Tuning a nanobody against a peptidase A2 domain protein

The target is a peptidase A2 domain-containing protein from the Patescibacteria group: MEFPYLQKDGQGFPVIQVTLHARSKEITVQALVDSGASFSVFRPEIAEYLGIQIERGKQVYLTGIGGRILGYMHKVSVTAGEKTFRCKIVFSKEFTVSFNLLGRDNFFMPFVVSFFEREKKTVLAAYEKL

The starting binder is a nanobody: EVQLVESGGGLVQPGGSLRLSCAASGFTIGEAWMSWVRQAPGKGLEWIGRIFLDGSTYYNPSLQSLVTISRDNSKNTLYLQMNSLRAEDTATYYCARPDLVEVFMDYWGQGTTVTVSS

Folding the sequences together gives this model.
Amino acid sequence: MEFPYLQKDGQGFPVIQVTLHARSKEITVQALVDSGASFSVFRPEIAEYLGIQIERGKQVYLTGIGGRILGYMHKVSVTAGEKTFRCKIVFSKEFTVSFNLLGRDNFFMPFVVSFFEREKKTVLAAYEKL
Amino acid sequence: EVQLVESGGGLVQPGGSLRLSCAASGFTIGEAWMSWVRQAPGKGLEWIGRIFLDGSTYYNPSLQSLVTISRDNSKNTLYLQMNSLRAEDTATYYCARPDLVEVFMDYWGQGTTVTVSS
């Protein structure tokens, strides 16, 4: 499945849509696909909307240029393209950027993830069953 | 259509207290996630805290003893109470509302300036 880059201030970003499912609620949000990130990190307001109690997840520290932030890892049912799977999502009340991140562990595992920089698109291709 | 207007800034002496207001229009503040952020002169943005739909709050750990976020739904207004102010608290203070669906689409106010000086 193909996702056009999001154009912002003359730059293209590999942004895709994903749907998070929790109990009787779901939300479709944009997220940045980041092969440099070890974990997926989502804004904490999404957890509140879905009824996820952030601090009940596994405590993790996320390290970046601006220092460390405290987050909590949850397994969340995620649909990306046409594939639905249990994805490890970190929610952090200290996460203050205006986007969500999709990192390698474990969002990338079901896909061949391709970045077509010239065509300005991201492609998720699900692995075939053997 | 969505507007956020901060007010209540000004000159305050060290050790003083100040309450900032953020008047919201175009949406109901009790149905929104909101944050306070500040920017000291020549510095980057520093996140202060956020309020969730259920009214619970979470603060920057370095500021949590000095600040309190609250809201008054009848006035459609968000508040930031600041205590024991010091010169390093001199900054422009902004309120913000996130857009959870689209990246880079948060709404910001114009800011209100606080100067802490003798």

The site spans a helix on the target carrying the acidic Glu45 and Glu48, strands that include Val15 and Gln30, and a loop running from Lys93 to Phe99. The nanobody's CDR1 and CDR2 loops meet the helix, CDR2 also reaches the target loop, and CDR3 extends across to the strands. Numbering is sequential along each chain and follows no antibody scheme.

All structures and binding outcomes here are computed, and none is measured. Each variant makes one swap in the baseline, the best nanobody design so far.

Problem: Gly30 in CDR1 has no steady contact with the target. What does Gly30Ser do?

Solution: The variant ranks about level with the baseline, so glycine stays. Serine finds no lasting partner either.

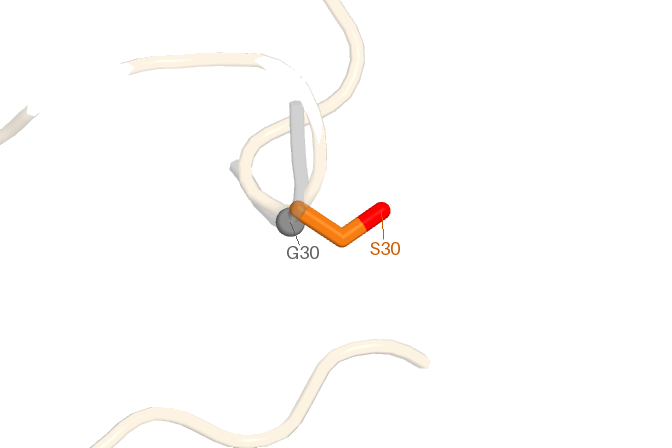
Gly30Ser, with the old residue in gray and the new in orange; target residues, blue in other close-ups, are too distant to draw. Throughout, dashed lines are the polar contacts of just the one model drawn; a bond that most other predictions lack is treated as absent in the text.

Problem: Asp54 in CDR2 hydrogen-bonds through its backbone to target Glu48, placing two negative charges close together. How does Asp54Ser fare?

Solution: It ranks higher and becomes the baseline. Serine keeps the backbone bond and adds a side-chain hydrogen bond to Glu48. Relief of charge repulsion is the likely benefit.

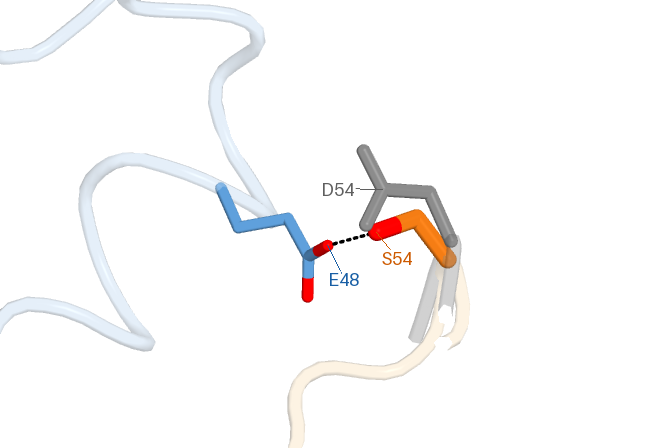
Asp54Ser beside target Glu48.

Problem: Val101 in CDR3 shares a backbone-to-backbone hydrogen bond with target Gln30. What happens with Val101Thr?

Solution: The variant ranks lower. Threonine only grazes target Thr28, Val29 and Gln30. The backbone bond disappears, as does another between binder Phe104 and target Ser98, suggesting that this similarly shaped but more polar residue unsettles the loop.

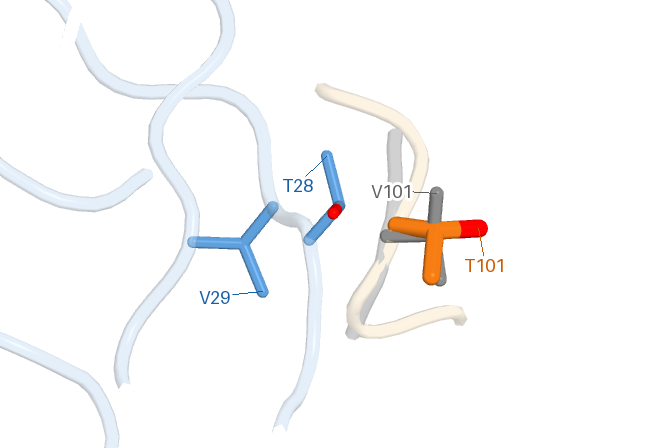
Val101Thr near target Thr28 and Val29.

Problem: Phe52 in CDR2 rests against target Pro44, Glu45, Glu48 and Lys93. Where does Phe52Trp rank?

Solution: Lower than the baseline. Tryptophan touches the same residues, but binder Tyr58 loses its hydrogen bond and packing with target Glu94. The larger ring may disturb the neighboring fit.

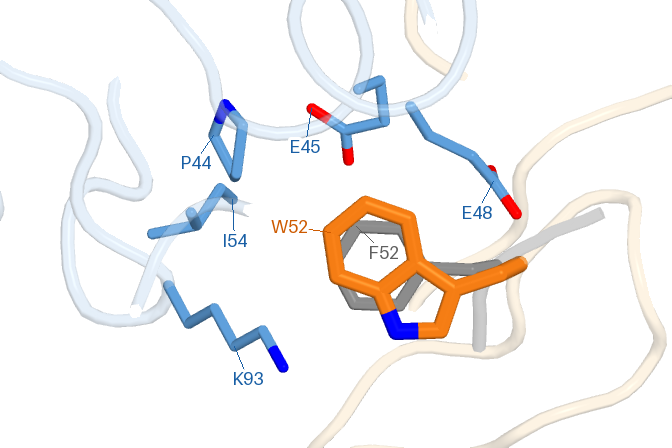
Phe52Trp among target Pro44, Glu45, Glu48 and Lys93.

Problem: Trp33 in CDR1 lies against target Glu45 and Tyr49 and hydrogen-bonds to Glu48. What comes of Trp33Tyr?

Solution: It underperforms in silico by a wide margin. Tyrosine touches Glu45 and Glu48 but loses the hydrogen bond, a plausible cause of the drop. The Tyr49 contact also goes, and binder Leu100 leaves target Ile46.

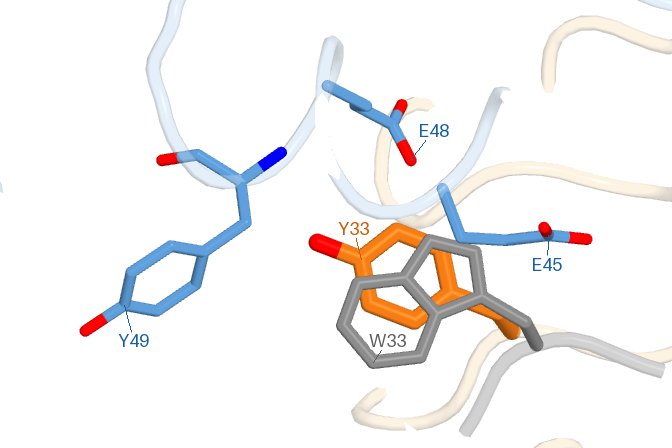
Trp33Tyr with target Glu45, Glu48 and Tyr49.

Problem: Binder Val101 pairs its backbone with that of target Gln30. How does Val101Phe compare?

Solution: This swap ranks lower. The ring reaches target Ile27, but the backbone pairing is lost, along with binder Leu100's contact with target Ile46. The added bulk probably shifts the loop.

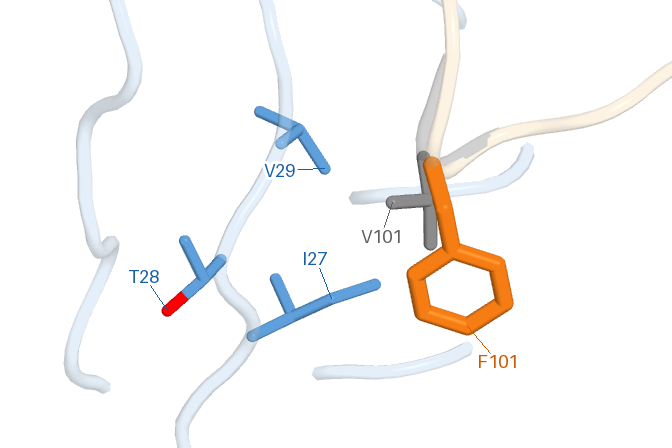
Val101Phe beside target Ile27, Thr28 and Val29.

Problem: Binder Ser54 hydrogen-bonds to target Glu48 through both backbone and side chain. What does Ser54Phe change?

Solution: The ranking hardly moves, and serine stays. Phenylalanine keeps the backbone bond and leans on Glu48. Since such different neutral residues do about equally well, the earlier gain probably owes more to removing the charge than to serine's hydroxyl.

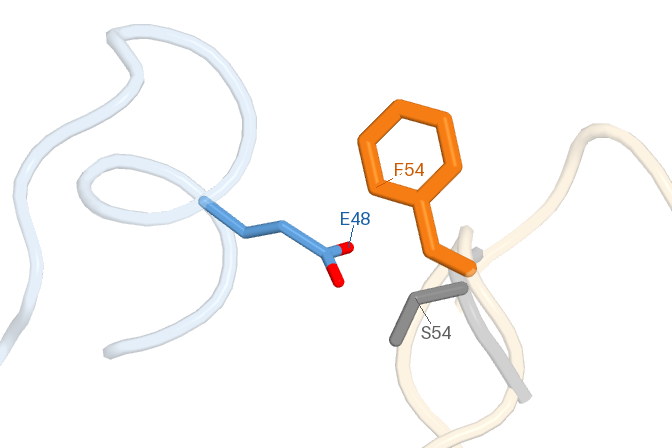
Ser54Phe next to target Glu48.

Problem: Leu100 in CDR3 sits against Glu45 and Ile46 of the target helix. How does Leu100Phe do?

Solution: It underperforms the baseline in silico. Phenylalanine keeps those partners, adds target Ile27 and Arg43, and makes a backbone hydrogen bond to target Asn100, while binder Trp33 parts from target Tyr49. These contacts do not clearly explain the decline.

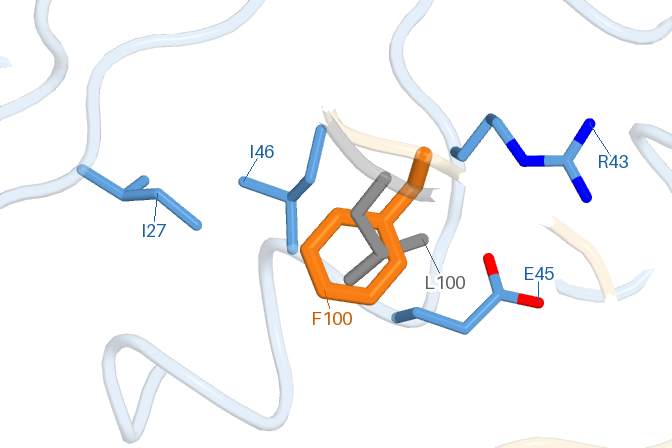
Leu100Phe among target Ile27, Arg43, Glu45 and Ile46.

Problem: Glu102 in CDR3 lies against target Gln30. What follows from Glu102Arg?

Solution: The variant outperforms the baseline in silico and replaces it. Arginine only brushes target Gln30 and Ser98, while binder Asp106 gains contact with Ser98. Direct contacts explain little, though a positive charge may suit a site with several glutamates.

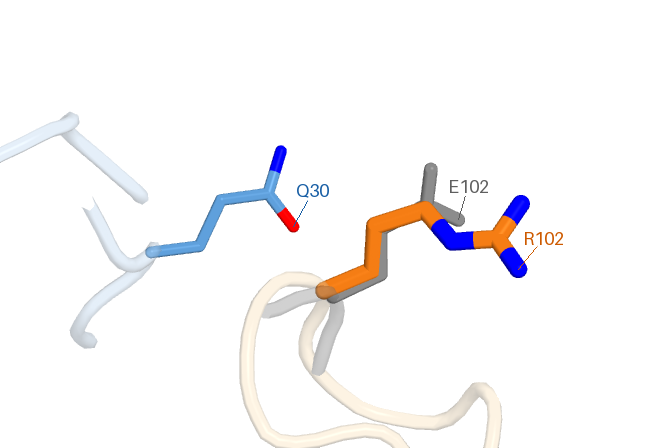
Glu102Arg beside target Gln30.

Problem: Binder Trp33 still touches target Glu45 and Tyr49 and hydrogen-bonds to Glu48. What about Trp33Arg?

Solution: The two rank about the same, so tryptophan stays. Arginine keeps the Glu45 contact and forms a salt bridge with Glu48, which loses its bond to binder Ser54's side chain. Both arginine and tyrosine give up target Tyr49, so a polar link to Glu48 seems to be what separates them.

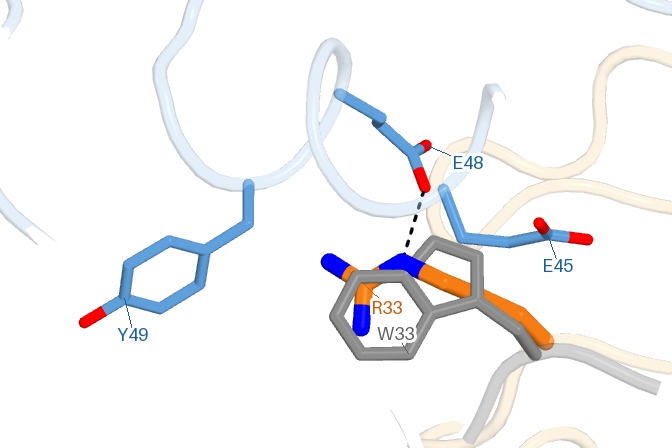
Trp33Arg with target Glu45, Glu48 and Tyr49.

Problem: Binder Phe52 sits among target Pro44, Glu45, Glu48 and Lys93. How does Phe52Met fare?

Solution: It ranks far lower. Methionine retains only Pro44 and Glu48, and binder Tyr58 again loses its hold on target Glu94. With a larger ring and a flexible chain both falling short, this spot appears to fit phenylalanine's shape.

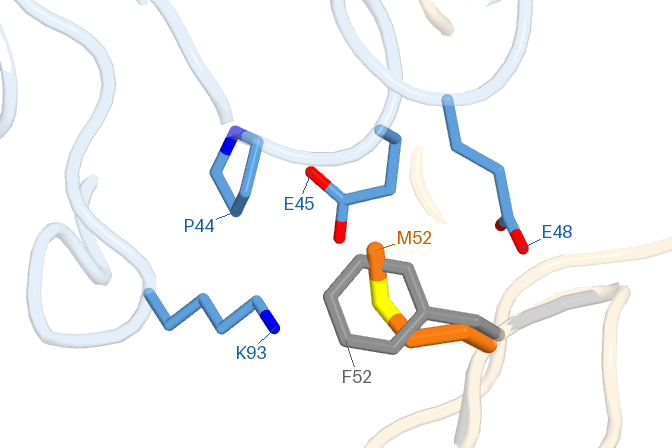
Phe52Met among target Pro44, Glu45, Glu48 and Lys93.

Problem: Binder Arg102 makes only glancing contact with target Gln30 and Ser98. What does Arg102Ile do?

Solution: The isoleucine variant ranks lower. It settles more firmly against Gln30, which suggests that arginine's charge or length matters more than close packing here.

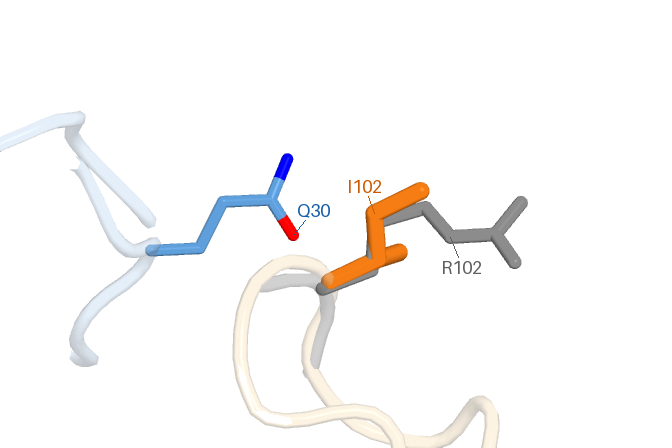
Arg102Ile next to target Gln30.

Problem: Arg50 in CDR2 forms a salt bridge with target Glu45, touches Pro44, and hydrogen-bonds to the backbones of Lys93 and Phe95. Where does Arg50His rank?

Solution: Far lower than the baseline. Histidine keeps the Lys93 bond and meets target Thr96 but loses the rest. Shorter and mostly uncharged, it probably cannot tie the target's helix and loop together as arginine does.

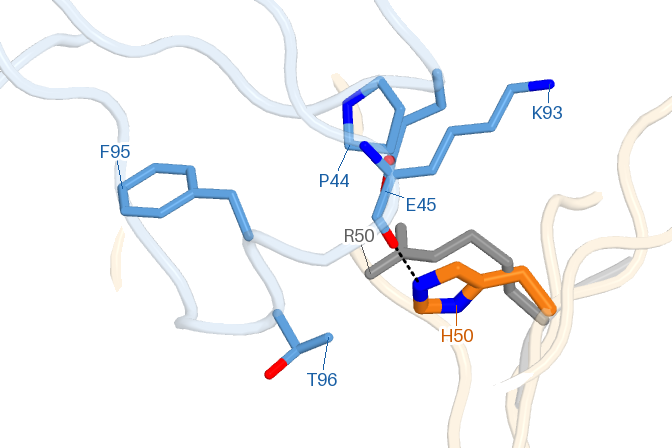
Arg50His with target Pro44, Glu45, Lys93, Phe95 and Thr96.

Problem: Val103 in CDR3 nestles against target Val15, Gln30 and Phe99, with a backbone hydrogen bond to Gln30. What happens with Val103Leu?

Solution: In silico, it underperforms. Leucine preserves these interactions and also reaches target Ala31, so no lost contact explains the result. The pocket may be too tight for the extra carbon.

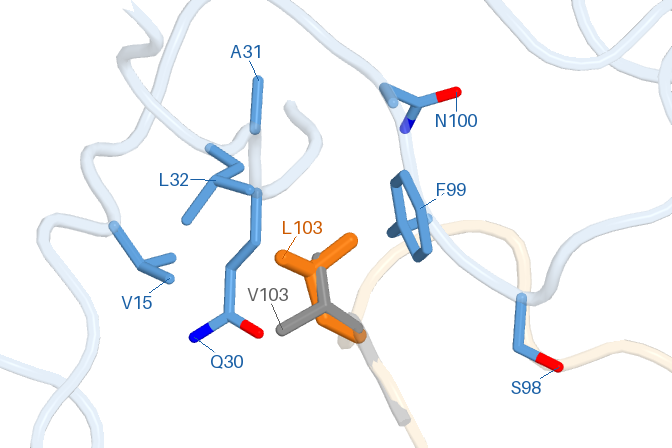
Val103Leu among target residues including Val15, Gln30, Ala31 and Phe99.

Problem: Pro98 in CDR3 only skims target Arg43 and Glu45. How does Pro98Ile compare?

Solution: It ranks higher and is carried forward as the baseline. Isoleucine presses against both residues, and binder Leu100 gains contact with target Ile27. The branched side chain likely fills spare room, and removing proline's ring may also let the loop adjust.

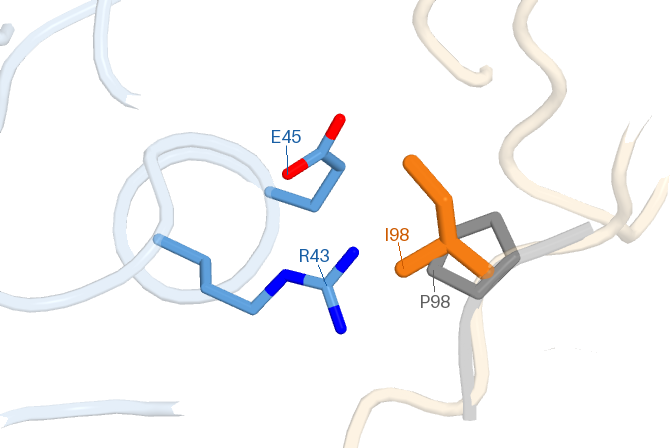
Pro98Ile beside target Arg43 and Glu45.

Problem: Binder Val101 still shares its backbone hydrogen bond with target Gln30. What comes of Val101Asn?

Solution: The variant ranks far lower. Asparagine loses that bond and scarcely reaches target Thr28 and Gln30. Threonine, phenylalanine and asparagine all break the same pairing, so valine's compact, nonpolar, branched shape probably helps position the backbone.

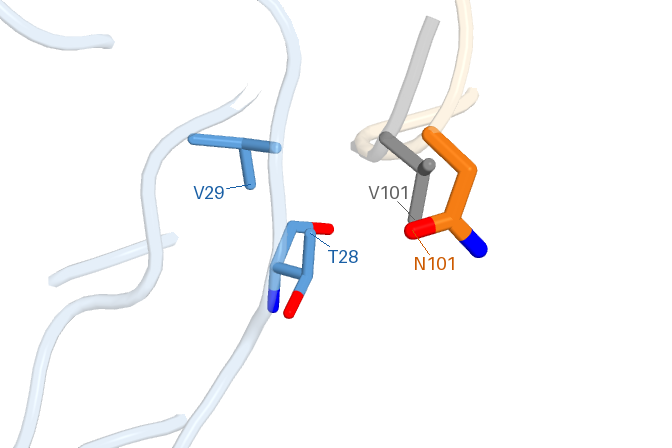
Val101Asn near target Thr28 and Val29.

Problem: In the current baseline, binder Arg102 rests against target Gln30. What does Arg102Ser change?

Solution: It underperforms heavily in silico. Serine hardly meets Gln30, and the backbone bond between binder Phe104 and target Ser98 is lost, although binder Asp99 gains one to target Arg43. The result again suggests a preference for a long, positive side chain.

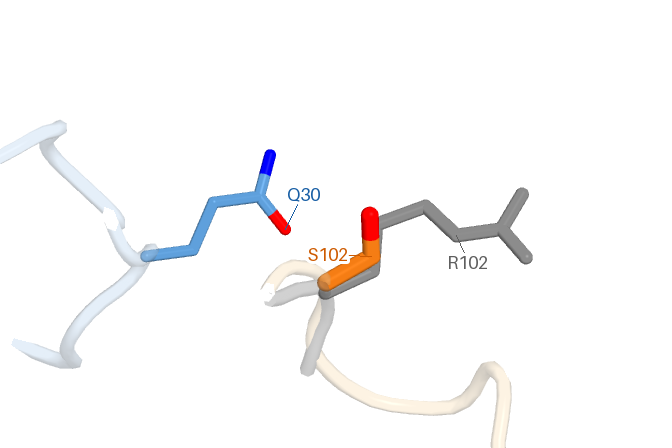
Arg102Ser beside target Gln30.

The best design overall carries Asp54Ser, Pro98Ile and Glu102Arg. It ranks far higher than the start, and its interface is predicted with confidence.

Its sequence is: EVQLVESGGGLVQPGGSLRLSCAASGFTIGEAWMSWVRQAPGKGLEWIGRIFLSGSTYYNPSLQSLVTISRDNSKNTLYLQMNSLRAEDTATYYCARIDLVRVFMDYWGQGTTVTVSS

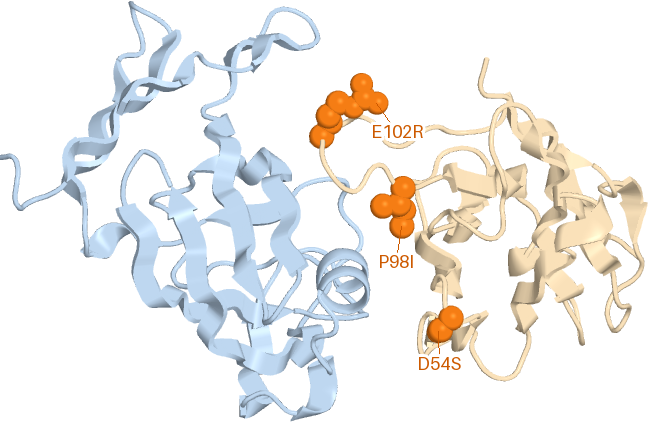
The final complex, with the target in pale blue, the binder in pale orange, and the side chains from Asp54Ser, Pro98Ile and Glu102Arg as orange spheres.

Around the target's acidic helix, the predictions favor complementary polar groups. Binder Arg50 pairs with target Glu45 while reaching the target loop's backbone, and binder position 33 needs a side chain that bonds to target Glu48, as tryptophan or arginine does. Binder position 54 does better uncharged, with size mattering little. Shape counts too: the favored binder has phenylalanine at 52, isoleucine at 98 and leucine at 100, with Tyr58 holding target Glu94.

Along the target's strands, the predictions favor valines at binder positions 101 and 103 and a long, positive residue at 102, with CDR3's backbone bonds to target Gln30 and Ser98 intact. In the binder, they argue against negative charge at 54 or 102, shorter replacements for either Arg50 or Arg102, tyrosine at 33, methionine at 52, polar residues at 101, and extra bulk at 52, 100, 101 or 103, even where the larger residue touches more of the target.